Target, a 4-vinyl reductase (4VR) domain-containing protein from Polyangia: MSKLDGQYSGAALHSFIRGLERSQTLIDRILEAHDLDGIDEDAWYPLETARSIFMAVGAQVGDVVLHAVGMKIMESAMLPPEIKDPKGALAGLNTAYRMNVRGSEIGYIATTFEDEHSAVIRYATPLFPCALCRGVVQGCFKKFGERALLEHGTDGCMDKGAPLCTFHITW

Starting design, a 66-residue minibinder: SIEELLERLKKEILEALERLREKVEAGEDSTEQIAEARALMEKYHKYSDDLDPDIALDFIALAFAN

The site was a mostly helical face of the target, with a nonpolar patch (V61, V64, V65, A68, M71) bordered by positive charges (R22, R29, K72, R147). The binder covered it with helix 2, helix 3 and the loop between them. All structures and outcomes here are model predictions, not experimental results.

## Trial 1: D49→E

D49→E yielded a binder predicted to grip the target about as firmly as the starting design, which remained the running best. In the binder's loop, D49 had touched target H67 and hydrogen-bonded to Q138. The longer glutamate kept H67 but exchanged Q138 for a salt bridge with target R134, apparently an even trade.

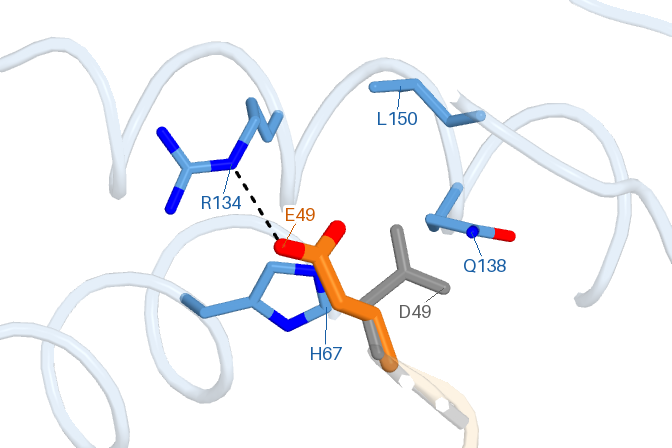
D49→E, with the old side chain gray, the new one orange, and target H67, R134, Q138 and L150 blue. Throughout, dashed lines are the polar contacts of just the one model drawn; the text goes by what most predictions agree on, which may be fewer bonds.

## Trial 2: R38→F

With R38→F, predicted binding dropped sharply. From helix 2, the arginine had hydrogen-bonded to the backbone of target V61. Phenylalanine has no side-chain donor and only grazed that residue, so it probably gave up a polar anchor without gaining useful packing.

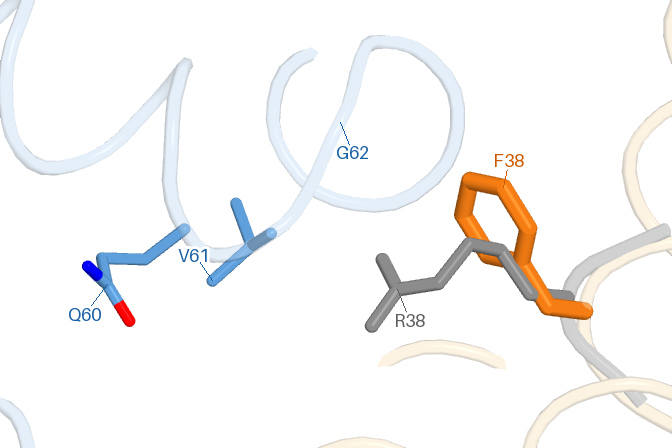
R38→F beside target Q60, V61 and G62.

## Trial 3: L57→R, A61→M, F64→Y

The computed verdict on L57→R, A61→M and F64→Y together was a large loss. On helix 3, L57 had lain against target R22, A68 and K72, A61 against R22, and F64 against L26, R29 and Q60. The mutant could not be placed reliably, leaving no new contacts to interpret. An arginine between two positive target residues was a plausible problem, but no mutation was isolated.

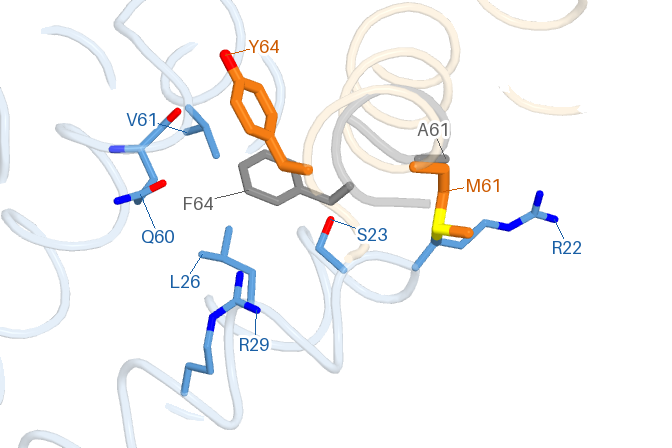
F64→Y and A61→M near target R22, S23, L26, R29, Q60 and V61.

## Trial 4: P53→S

P53→S gave a binder expected to hold the target far less firmly than the running best. The proline in helix 3 had rested on target A68 and M71, while serine reached only A68. Losing nonpolar contact likely mattered, as perhaps did losing proline's backbone rigidity.

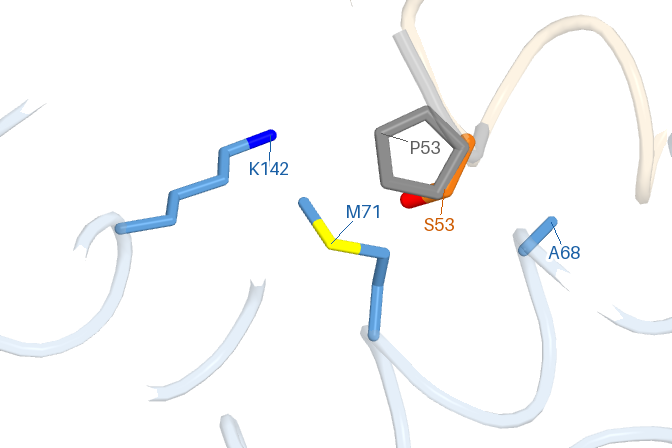
P53→S with target A68, M71 and K142.

## Trial 5: F64→Y

Modelled binding rose with F64→Y, which became the running best. The binder's ring stayed against target L26 and left R29, while tyrosine added hydrogen bonds to target Q60, including its backbone. The hydroxyl apparently suited this polar edge in this design. That shifted suspicion for trial 3 toward the other two mutations, or the combination.

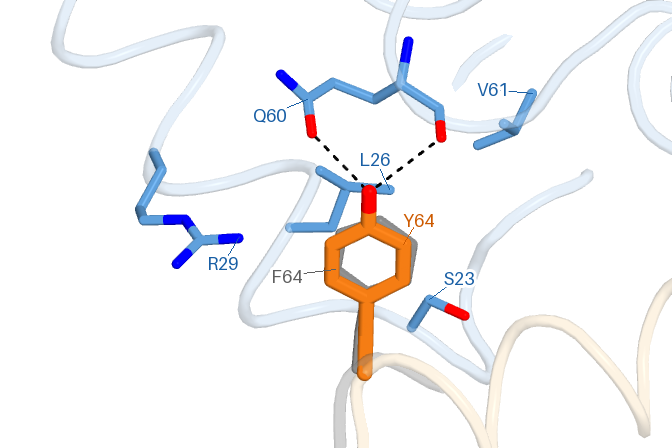
F64→Y among target S23, L26, R29, Q60 and V61.

## Trial 6: L57→F

The prediction for L57→F was a loss. Phenylalanine kept leucine's contacts with target R22, A68 and K72 and added V69, and binder M41 gained contact with target V64. However, binder P53 lost target K142, and binder D54 lost its salt bridge to K72. The bulkier ring may have pushed its neighbors out of place.

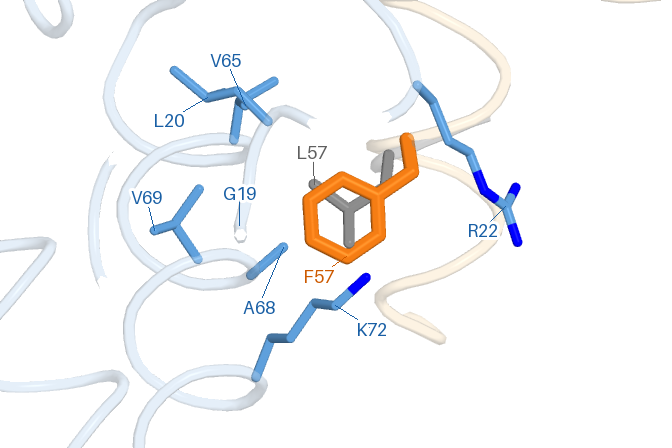
L57→F with target residues including R22, A68, V69 and K72.

## Trial 7: D54→E

D54→E produced a binder predicted to hold on about as firmly as the running best, and it was not kept. Either acid at this helix 3 position formed salt bridges with target R22 and K72. Glutamate lost a backbone hydrogen bond to R22 and approached the like charge of target E75, while binder L57 lost contact with R22. Keeping both bridges seemed to be enough.

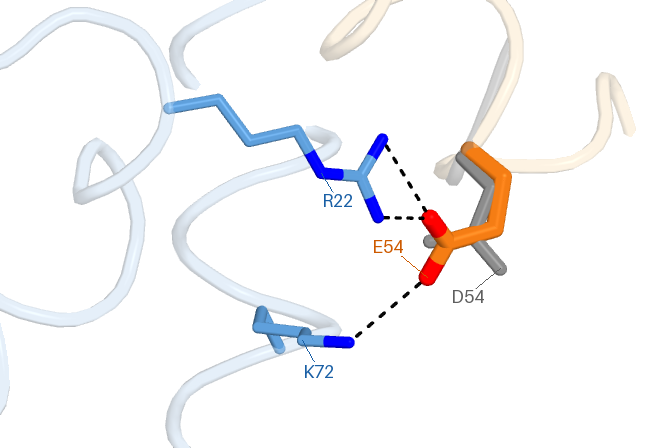
D54→E with target R22 and K72.

## Trial 8: E42→G

Given E42→G, computed binding fell. Both residues only brushed target V64, so contacts did not explain the result. Glycine is a poor helix former and may have loosened the binder's helix 2.

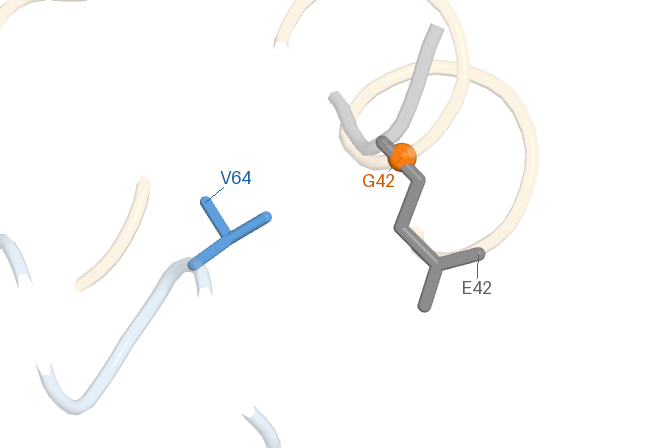
E42→G near target V64.

## Trial 9: I60→A

The predicted result of I60→A was a gain, making it the running best. On helix 3, isoleucine had contacted target V61 and V65. Alanine kept V65 and made a backbone hydrogen bond to target S23. Binder M41, F59 and Y64 gained contact with target V64, V65 and V61, respectively.

In exchange, binder D54 lost its salt bridge to target R22, L57 lost contact with R22, and Y64 kept only its hydrogen bond to the backbone of target Q60. The smaller side chain probably let the binder settle better onto the valines.

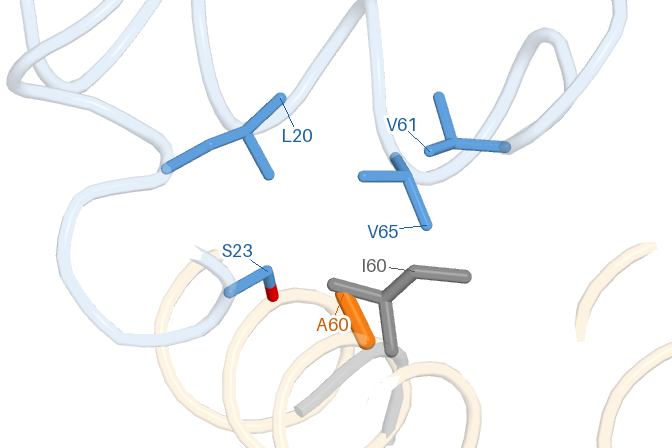
I60→A with target L20, S23, V61 and V65.

## Trial 10: K46→S, D54→E, Y64→F

K46→S, D54→E and Y64→F yielded a binder predicted to grip more firmly, and all three entered the running best. Binder position 46 in helix 2 had no consistent target contact either way. Where D54 now bridged only target K72, E54 bridged R22 as well, despite sitting near target E75. Binder F64 gave up tyrosine's remaining hydrogen bond but lay against target L26, Q60 and V61.

No single mutation could be credited. Still, glutamate's reach may have become more useful, and tyrosine's hydroxyl less so, after I60→A rearranged the contacts.

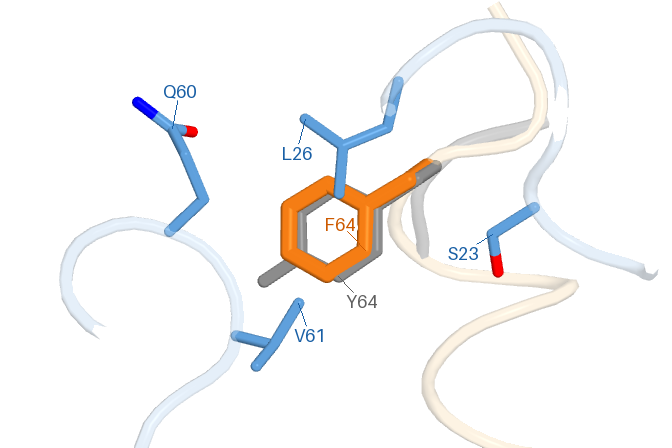
Y64→F beside target S23, L26, Q60 and V61.

## Trial 11: L51→I

Predicted binding declined with L51→I. This binder loop residue only skimmed target V64 before and after, so the interface offered no explanation. Isoleucine branches closer to the backbone and may have fitted the loop less well.

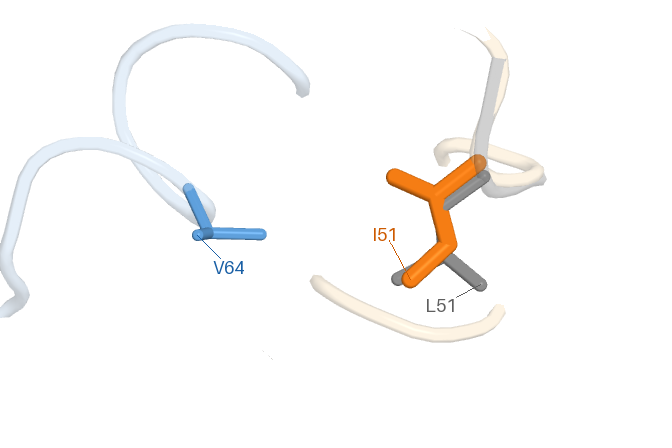
L51→I near target V64.

## Trial 12: L57→I

The computed call for L57→I was essentially no change, and leucine stayed. Both side chains sat against target A68 and K72, suggesting that a medium aliphatic residue fitted here regardless of its branching.

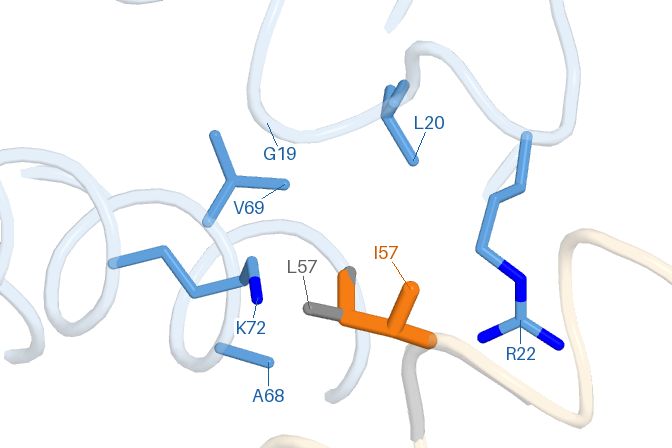
L57→I with target residues including R22, A68 and K72.

## Trial 13: E42→N, H45→W, F64→L

E42→N, H45→W and F64→L made a binder expected to grip less firmly than the running best. Binder position 42 still hardly reached target V64. In helix 2, W45 kept histidine's contacts with target V64 and H67 and added R134, while binder D49 gained a backbone hydrogen bond to H67 and a salt bridge to R134.

On helix 3, however, L64 retained only target V61, losing L26 and Q60, and binder F59 lost target V65. Those losses may have outweighed the gains, though the mutations were not separated.

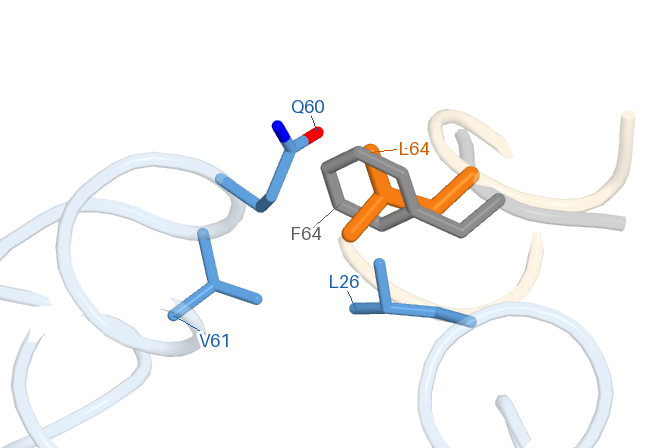
F64→L with target L26, Q60 and V61.

## Trial 14: L57→E

With L57→E, modelled binding fell steeply. Glutamate replaced leucine's packing against target A68 and K72 with a salt bridge to K72. Binder E54 lost its own bridge to that lysine, although it also escaped target E75. The likely net effect was to move an existing ion pair while sacrificing nonpolar contact.

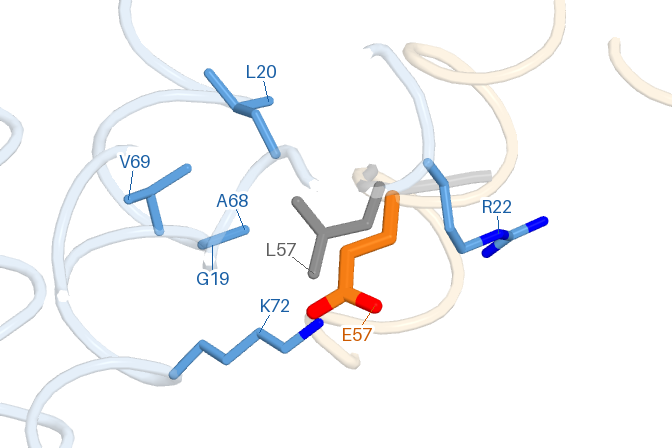
L57→E with target residues including R22, A68 and K72.

## Trial 15: H45→N

The prediction for H45→N was a loss. Histidine had lain against target V64 and H67, whereas the smaller asparagine made only slight contact with V64. Binder A61 also lost its backbone hydrogen bond to target S23. A ring probably covered this surface better than a short amide.

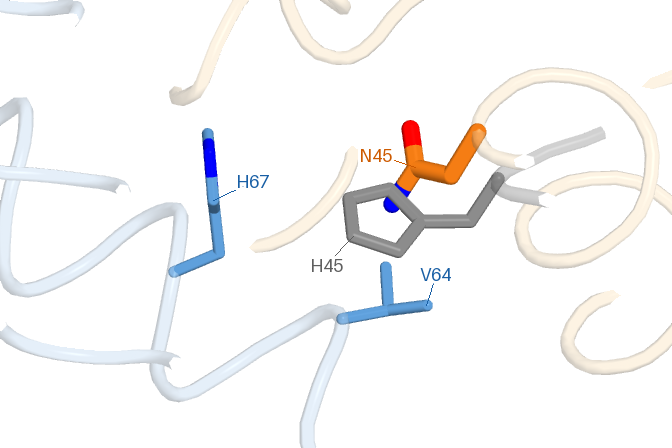
H45→N beside target V64 and H67.

## Trial 16: A65→L

A65→L gave a binder predicted to hold less firmly than the running best. In the binder's terminal loop, alanine had only grazed target T25, while leucine made a backbone hydrogen bond to it. That added contact did not explain the decline.

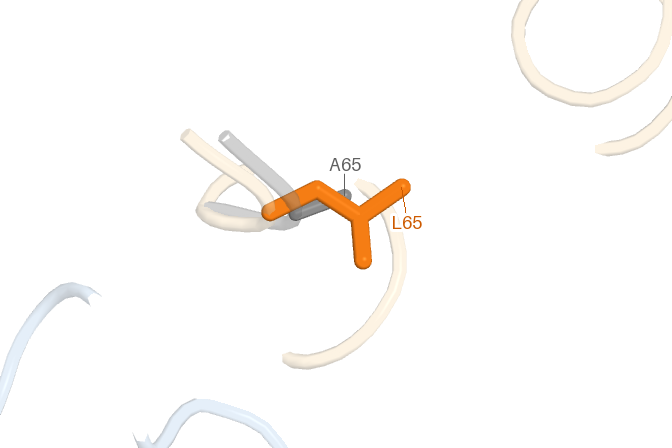
A65→L, with no target residue close enough to be drawn.

## The overall best

The best design came from trial 10. It differed from the start by K46→S, D54→E and I60→A, with position 64 back at phenylalanine. Its predicted binding was far better than the start's, and its interface was modelled with confidence.

Final sequence: SIEELLERLKKEILEALERLREKVEAGEDSTEQIAEARALMEKYHSYSDDLDPEIALDFAALAFAN

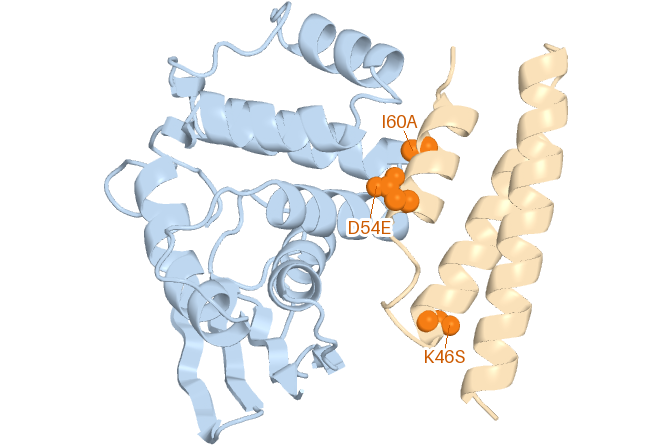
The final complex, with the target pale blue, the binder pale orange and side chains that differ from the start as orange spheres.

## What the target wants

The predictions favored a close, nonpolar fit from the binder's helix 3: proline at 53 against target A68 and M71, leucine or isoleucine at 57 against A68 and K72, and a small alanine at 60 over V65. An aromatic residue at binder position 64 suited target L26 and Q60, with tyrosine favored before I60→A and phenylalanine present in the best combination afterward.

Around that core, the modelled interface used binder R38 as a donor to the target V61 backbone and binder H45 to cover target V64 and H67. Binder acids met the positive rim, with position 54 facing target R22 and K72, D58 facing R22 and D50 facing R147. Either acid served at binder position 49.

The predictions argued most strongly against phenylalanine at binder position 38, serine at 53 and glutamate at 57. They also disfavored phenylalanine at 57, asparagine at 45 and leucine at 65. Glycine at 42 and isoleucine at 51 lost ground with almost no target contact, suggesting that residues supporting the binder's shape deserve care too.